User: How does a nanobody grip a helix where an aromatic ring sits among acidic and polar side chains? It has to cover the greasy surface while giving the polar groups partners to replace water. The target is the Stage 0 sporulation protein A homolog from Clostridium.

Target sequence: MKKKILVVDDSSYMRMFLTKIIKKTDKYLVFDAPEKDYAIDVFNTVKPDIVTLDLDISENRWGGMEVLTEMIKINPETVVIIITASGDESIKEECMKLGAKNYIKKPVDTGVLLKTIEQYL

Starting nanobody: QVQLVESGGGLVQAGGSLRLSCAASGSILSILLEGWYRQAPGKQRELVATIISDGVTNYADSVKGRFTISRDNAKNTVYLQMNSLKPEDTAVYYCRHYILDGDDFEQYWGQGTQVTVSS

The two are predicted to dock like this:
Amino acid sequence: MKKKILVVDDSSYMRMFLTKIIKKTDKYLVFDAPEKDYAIDVFNTVKPDIVTLDLDISENRWGGMEVLTEMIKINPETVVIIITASGDESIKEECMKLGAKNYIKKPVDTGVLLKTIEQYL
Amino acid sequence: QVQLVESGGGLVQAGGSLRLSCAASGSILSILLEGWYRQAPGKQRELVATIISDGVTNYADSVKGRFTISRDNAKNTVYLQMNSLKPEDTAVYYCRHYILDGDDFEQYWGQGTQVTVSS
């Protein structure tokens, strides 16, 4: 069975870009979510193996942290990879404390993304 | 505009069955996910069951094996078949739809239908 990946980002461009990269490998089933509440409902329904999560999913800056916290609470074994424009090390450290497995700064390098995903197979 | 109308609630004895319906009307484009939620007096609203556009379903642990969510795409209607009802299933039941139209992400709630299960 193919591993399932959920892409969470409020930018339609970013969701299409990440989906295209991941689907091109033909290894994964890909789902996406533009909004916090929907992301949680899809997460519960699909039960993805890996989540890529933008921290700025909602207009408040805490929306991504809330999504991360809730997903880890629902399933602590879920691999959450943060993808965000922020380079702030304190934000990175907080995400890792909350249970994120990796952190990628935008703009996203295709090779880095795919290598990061593969290390959790 | 999309409107959601729930029906099928009522009073039923423990062990009985009910079938809830949620009919969607209006300009309906791409439905991403539909679900049933419930709220008992003094409690927070909780997820009961969801169904995604490709047919994958999820259920709260408390209703697994007793409730079944299903969809009739021709009628734009989602159902919740509730069997082996218990007094703790007493709540107002709400349907929810997530809809995407290009970049326009929208979510809708129904008005709710009361389910009362007597012991």

Expert: All structures and outcomes here are computed predictions, untested by experiment. Numbering runs sequentially along each chain, not by an antibody scheme.

At the start, binder Leu32, Leu33, Tyr98 and Phe105 gather around target Tyr38. Binder Arg96 forms salt bridges with target Asp37 and Asp41, and the nanobody's CDR2 lies against target Thr45. Each variant is made from the best binder so far, the reference, and compared with it.

User: Binder Thr50 in CDR2 hydrogen-bonds to target Thr45. Is Thr50→Met a stronger binder, a weaker one, or no different?

Expert: A far weaker one, by prediction, and it is dropped. No reliable pose emerges. Methionine lacks the hydroxyl and is longer, so it probably both loses the bond and crowds the helix.

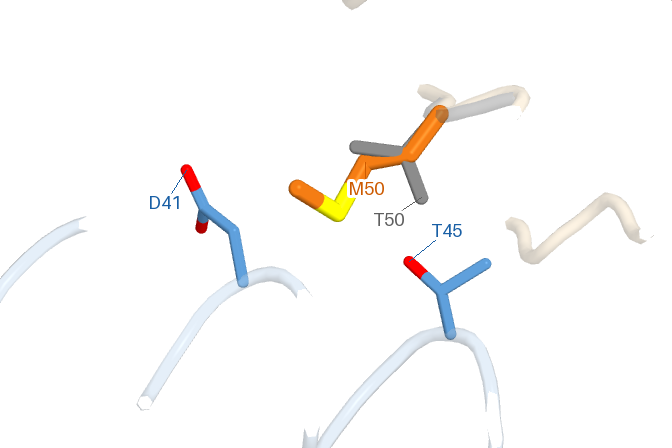
Thr50→Met is overlaid on the reference pose near target Asp41 and Thr45, with the old side chain gray, the new one orange and target residues blue. In every panel, a dashed line is a polar contact in that particular model; some don't hold up in repeat predictions, and the text doesn't count them.

User: Binder Asn58 touches target Asn44 and Thr45 and hydrogen-bonds to Lys47, while Phe105 in CDR3 covers target Pro34, Glu35 and Tyr38. Which way does binding move with Asn58→Leu plus Phe105→Val?

Expert: Sharply downward in the prediction, so the start remains the reference. The binder cannot be placed with confidence. Losing a polar partner or shrinking a hydrophobic contact could each be responsible.

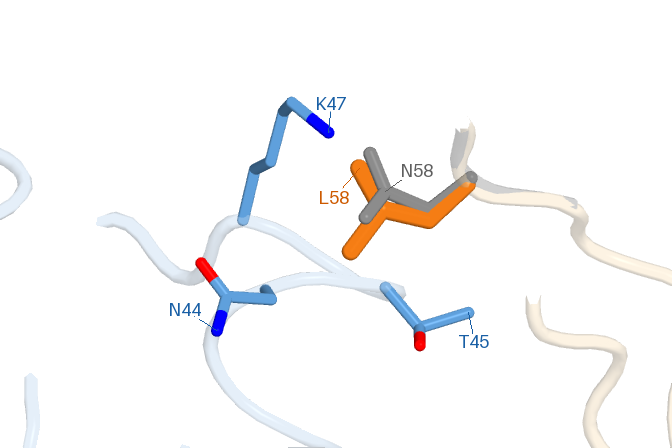
Asn58→Leu is overlaid on the reference pose beside target Asn44, Thr45 and Lys47.

User: Val56 in CDR2 rests on target Thr45. Does Val56→Phe hurt binding?

Expert: No, it is predicted to help, and this becomes the reference. The ring keeps target Thr45 and reaches Lys4, Phe31 and Val46. Binder Ile52 and Asp54 also meet target Phe31, though binder Arg96 loses its salt bridge to target Asp37. The larger side chain seems to extend the hydrophobic contact from the helix onto the neighboring strands.

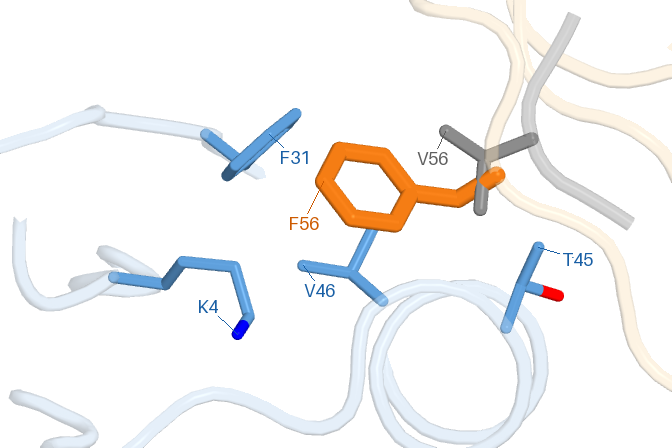
Val56→Phe is shown with target Lys4, Phe31, Thr45 and Val46.

User: With Phe56 on that patch and Asp103 in CDR3 hydrogen-bonded to target Ser12, will Phe56→Tyr plus Asp103→Arg bind worse?

Expert: No, about equally as modelled, and neither is kept. Tyrosine touches the same residues, while arginine finds no lasting partner. The patch apparently accepts an added hydroxyl, and the bond to target Ser12 looks dispensable.

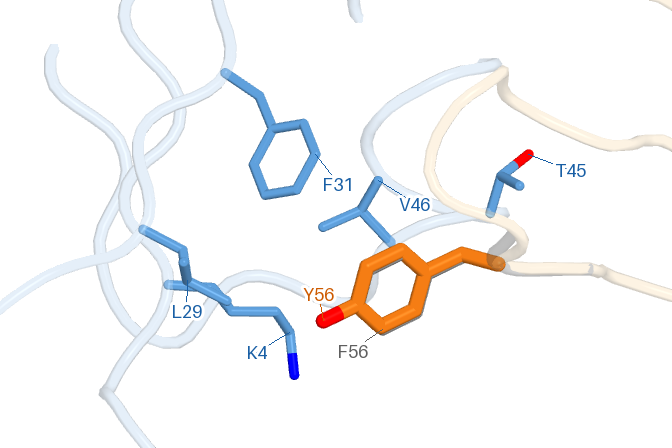
Phe56→Tyr is shown with target Lys4, Leu29, Phe31, Thr45 and Val46.

User: Ile52 in CDR2 contacts target Phe31, Thr45 and Val46. Where does Ile52→Val fall: stronger, weaker or unchanged?

Expert: Predicted binding is essentially unchanged, so the reference stands. Valine gives up target Phe31 but holds Thr45 and Val46, which suggests that a short, branched hydrocarbon is enough here.

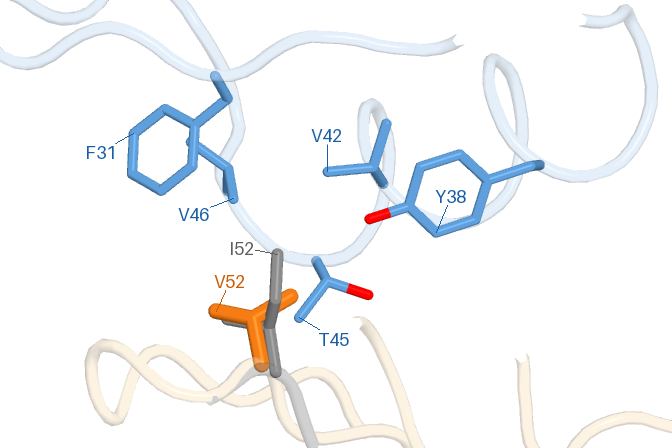
Ile52→Val is shown with target Phe31, Val42, Thr45 and Val46.

User: What direction does binding take with Phe56→Leu, which removes the ring lying on target Lys4, Phe31, Thr45 and Val46?

Expert: No clear shift is predicted, and phenylalanine stays. Leucine retains only target Val46, and binder Asp103 loses its bond to target Ser12. The contacts do not explain why this costs so little.

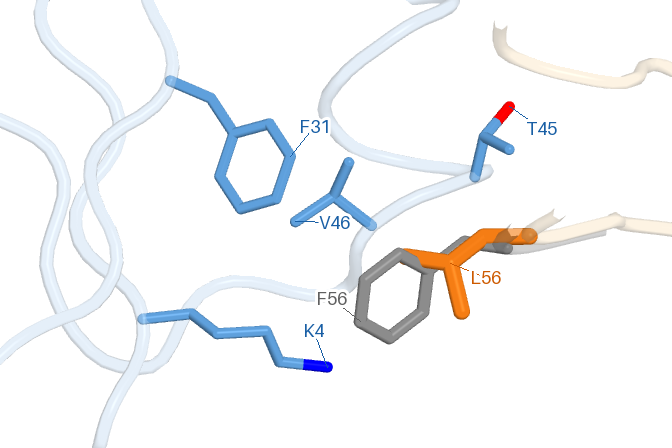
Phe56→Leu is shown with target Lys4, Phe31, Thr45 and Val46.

User: In CDR2, Asp54 leans on target Phe31, and Asn58 on target Asn44 and Thr45. Does Asp54→Ile with Asn58→Asp harm binding?

Expert: Yes, predicted binding suffers badly, and both are discarded. There is no trustworthy pose to inspect. A carboxylate at position 58 may be costly to bury, or isoleucine may suit the loop poorly at 54, but the pair cannot be separated.

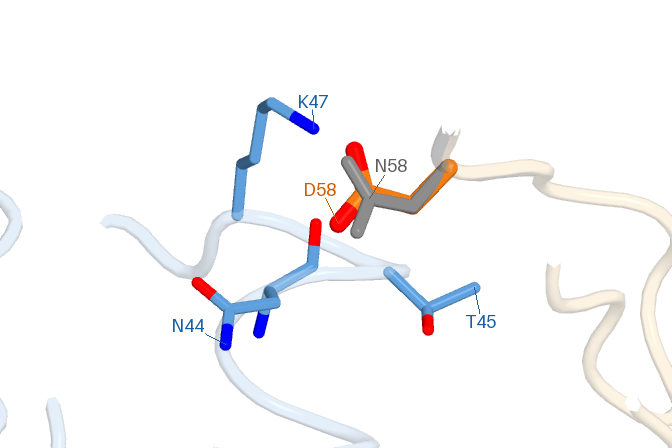
Asn58→Asp is overlaid on the reference pose beside target Asn44, Thr45 and Lys47.

User: Binder Ile52 and Phe56 share target Phe31, Thr45 and Val46, and the ring also reaches Lys4. Is Ile52→Thr plus Phe56→Val going to bind worse?

Expert: Yes, far worse by prediction, so the reference holds. No dependable binding arrangement appears. The starting design has one despite its Val56, so the likely trouble is the polar threonine, or thinning both hydrophobic side chains at once.

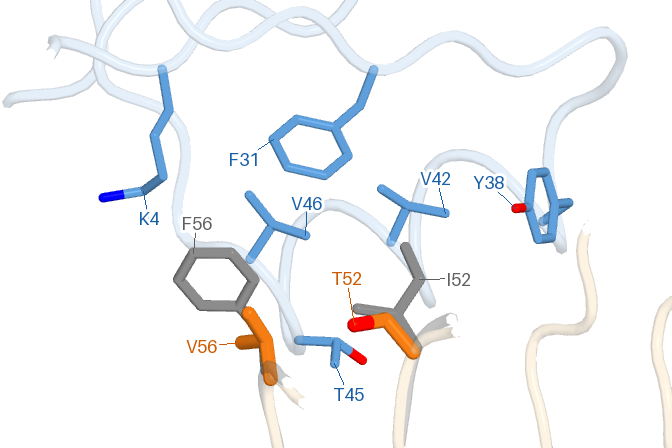
Ile52→Thr and Phe56→Val are overlaid on the reference pose near target Lys4, Phe31, Thr45 and Val46.

User: Binder Asp54 touches target Phe31, while Asp101 in CDR3 has no stable contact. Would you class Asp54→Glu plus Asp101→Thr as stronger, weaker or the same?

Expert: Stronger, as computed, and both enter the reference. Glu54 still meets target Phe31, Thr101 has no steady partner, and binder Asp103 loses its bond to target Ser12. Glutamate's extra methylene might fit the ring better, or removing a CDR3 charge might help near an acidic helix. Neither mutation can take the credit alone.

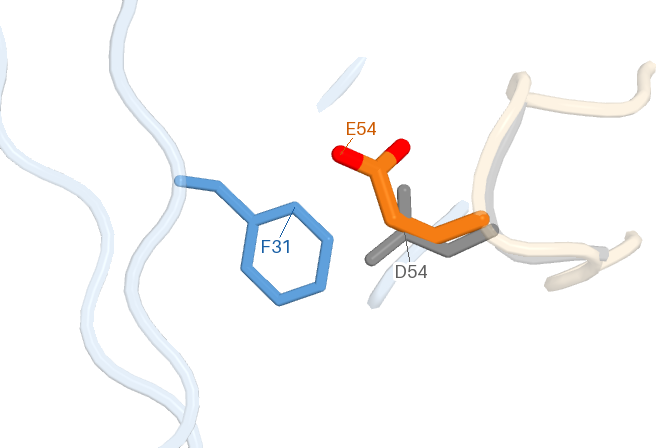
Asp54→Glu is shown with target Phe31.

User: Binder Phe105 lies across target Pro34, Glu35 and Tyr38. Does binding go up or down with Phe105→Leu?

Expert: Up, in the prediction, and leucine is carried forward. It keeps target Pro34 and Tyr38 and lets go of Glu35. It may fit between the proline and tyrosine more comfortably, without pressing a ring against an acidic residue.

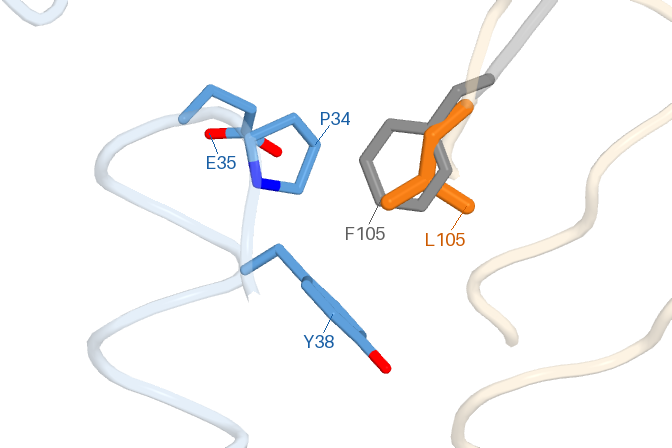
Phe105→Leu is shown with target Pro34, Glu35 and Tyr38.

User: Binder Ile52 now sits among target Phe31, Val42, Thr45 and Val46. Does Ile52→Phe hurt?

Expert: Yes, it greatly weakens predicted binding and is rejected. The nanobody has no convincing placement. Since valine is tolerated here, the likely cause is a space too tight for an aromatic ring.

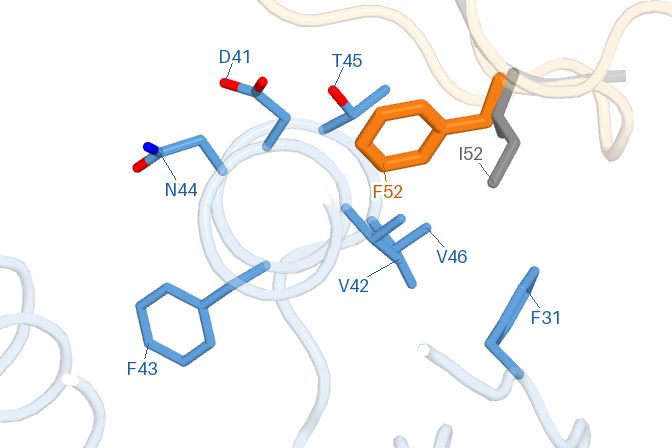
Ile52→Phe is overlaid on the reference pose near target Phe31 and Asp41 through Val46.

User: Leu29 in CDR1 and Leu100 in CDR3 make no steady contact with the target. Will Leu29→Ser plus Leu100→Thr bind worse?

Expert: No, it is expected to bind about equally, and the reference stays. Neither replacement engages the target, which is probably why polar side chains are tolerated at both positions.

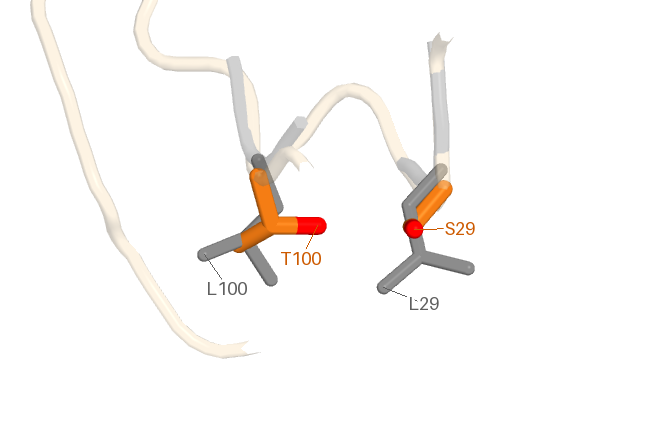
Leu29→Ser and Leu100→Thr are shown with no target residue close enough to draw.

User: Glu106 in CDR3 also lacks a regular partner. Is Glu106→Arg stronger, weaker or unchanged?

Expert: Unchanged, as far as the prediction goes, and it is not adopted. Arginine forms no lasting contact, although binder Tyr98 gains one with target Asp37. A positive charge seems to offer little without an acid to pair with.

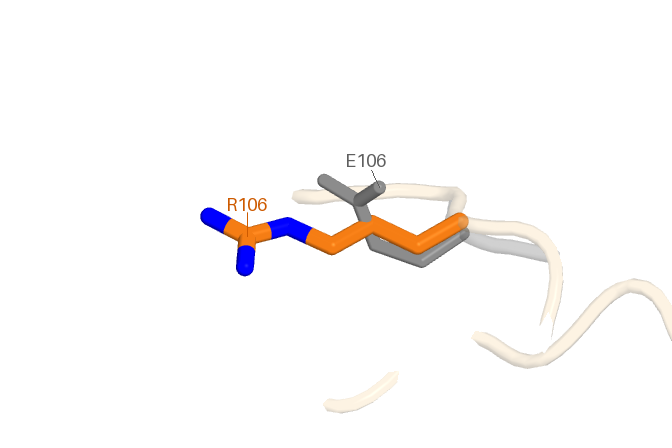
Glu106→Arg is shown with no target residue within drawing range.

User: Leu32 in CDR1 rests against target Tyr38. Which way does Leu32→Gly shift binding?

Expert: Neither way in the model, and leucine stays. Glycine only grazes the tyrosine, and binder Ile52 loses target Val46. However, binder Leu33 gains a backbone hydrogen bond to target Tyr38 and a contact with Thr45, which may compensate.

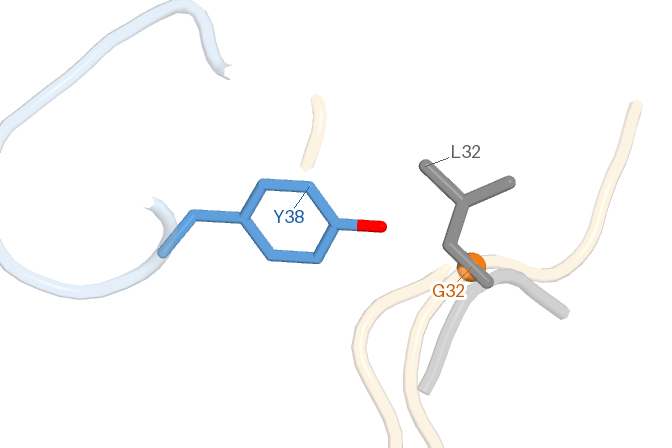
Leu32→Gly is shown with target Tyr38.

User: Binder Glu54 lies against target Phe31. Does Glu54→Val damage binding?

Expert: Yes, predicted binding weakens, so glutamate stays. Valine still touches target Phe31, so the contacts do not explain the loss. Perhaps this position prefers a side chain that can face water, or disfavors branching next to the backbone.

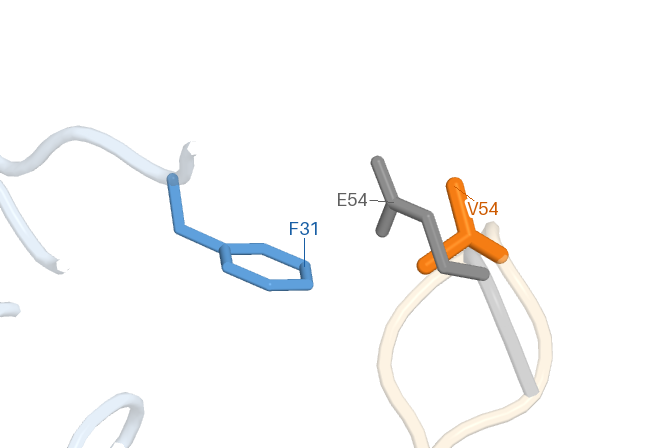
Glu54→Val is shown with target Phe31.

User: Binder Ile52 contacts target Phe31, Val42, Thr45 and Val46, and Gln107 in CDR3 just brushes target Asp37. Is Ile52→Val plus Gln107→Ser going to bind worse?

Expert: No, about equally by prediction, leaving the reference as it is. Valine keeps target Thr45 and Val46, serine has no stable contact, and binder Phe56 slips off target Thr45. The lost contacts appear to be minor ones.

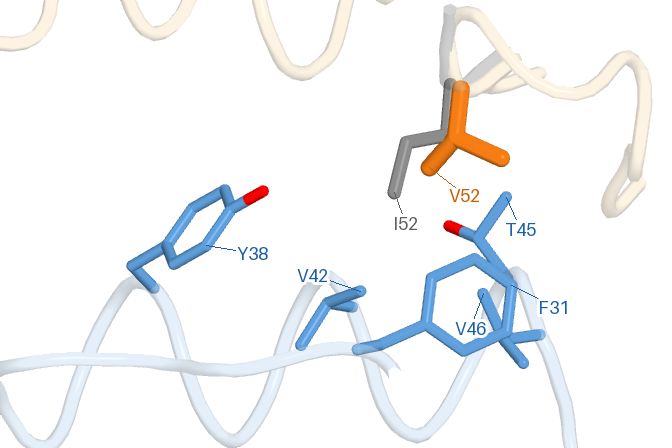
Ile52→Val is shown beside target Phe31, Tyr38, Val42, Thr45 and Val46.

User: Suppose Ile52→Val, in that same pocket, comes with Glu34→Met, at a CDR1 position with no steady target contact. Stronger, weaker or no change?

Expert: Stronger in the prediction, and both join the reference. Val52 holds target Thr45 and Val46, while Met34 has no steady partner. Binder Phe56 gains target Met1 and loses Thr45, and binder Asn58 loses its hydrogen bond to target Lys47. Valine alone is neutral in an earlier reference, which points tentatively to Met34 or the combination. Removing a negative charge near the acidic helix might help, but the contacts do not settle it.

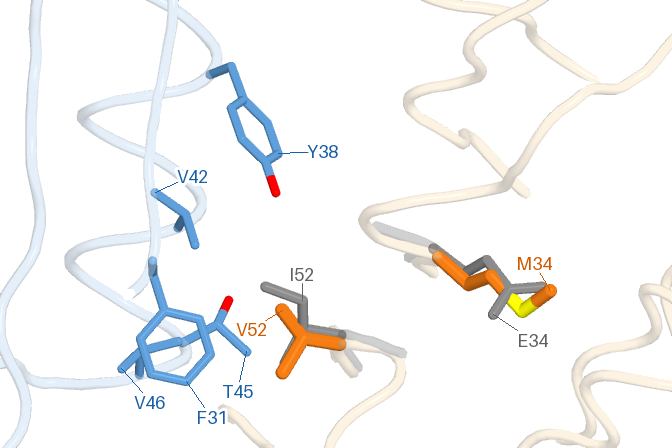
Ile52→Val and Glu34→Met are shown with target Phe31, Tyr38, Val42, Thr45 and Val46.

User: Binder Phe56 now spans target Met1, Lys4, Leu29, Phe31 and Val46. In which direction does Phe56→Val take binding?

Expert: Downward, as modelled, so phenylalanine stays. Valine reaches only target Phe31. Binder Leu33 and Thr50 gain packing against target Thr45, and binder Asn58 regains its bond to target Lys47, but Leu33 loses target Val42 and Asn58 loses target Asn44. Valine is probably too short for a patch where leucine and tyrosine are tolerated.

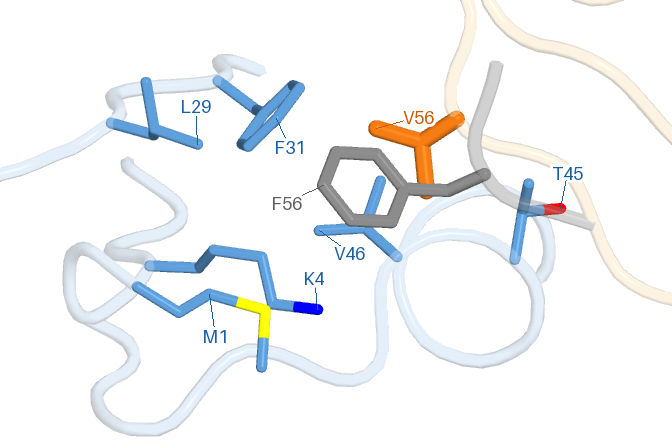
Phe56→Val is shown with target Met1, Lys4, Leu29, Phe31, Thr45 and Val46.

User: Which design is best overall?

Expert: The one carrying Glu34→Met, Ile52→Val, Asp54→Glu, Val56→Phe, Asp101→Thr and Phe105→Leu. It is predicted to bind far better than the start, with a confidently modelled interface.

Final sequence: QVQLVESGGGLVQAGGSLRLSCAASGSILSILLMGWYRQAPGKQRELVATIVSEGFTNYADSVKGRFTISRDNAKNTVYLQMNSLKPEDTAVYYCRHYILTGDDLEQYWGQGTQVTVSS

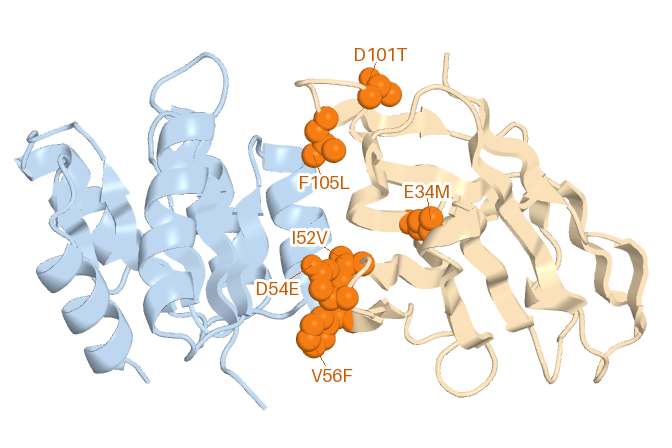
The whole final complex shows the target in pale blue and the binder in pale orange, with side chains that differ from the start as orange spheres.

User: What does this target want from a binder?

Expert: The predictions favor polar partners along the helix, flanked by well-sized hydrophobic side chains. Binder Arg96 and Tyr98 pair with target Asp41, and binder Leu33 covers target Tyr38 and Val42, though no variant tests these three. Binder Thr50 supplies a hydrogen bond to target Thr45. Asparagine looks safest at binder position 58, although both unfavorable replacements come with a second mutation.

Binder position 52 favors compact valine or isoleucine. Position 56 favors something larger, such as phenylalanine, tyrosine or leucine, by the target's Phe31 and Val46 patch. At 105, leucine is preferred to phenylalanine against target Pro34 and Tyr38, and at 54, glutamate is preferred to valine.

The predictions argue against methionine at 50, phenylalanine at 52, valine at 56, and especially that valine combined with threonine at 52. Extra hydrophobic bulk appears to pay only where the target has room for it.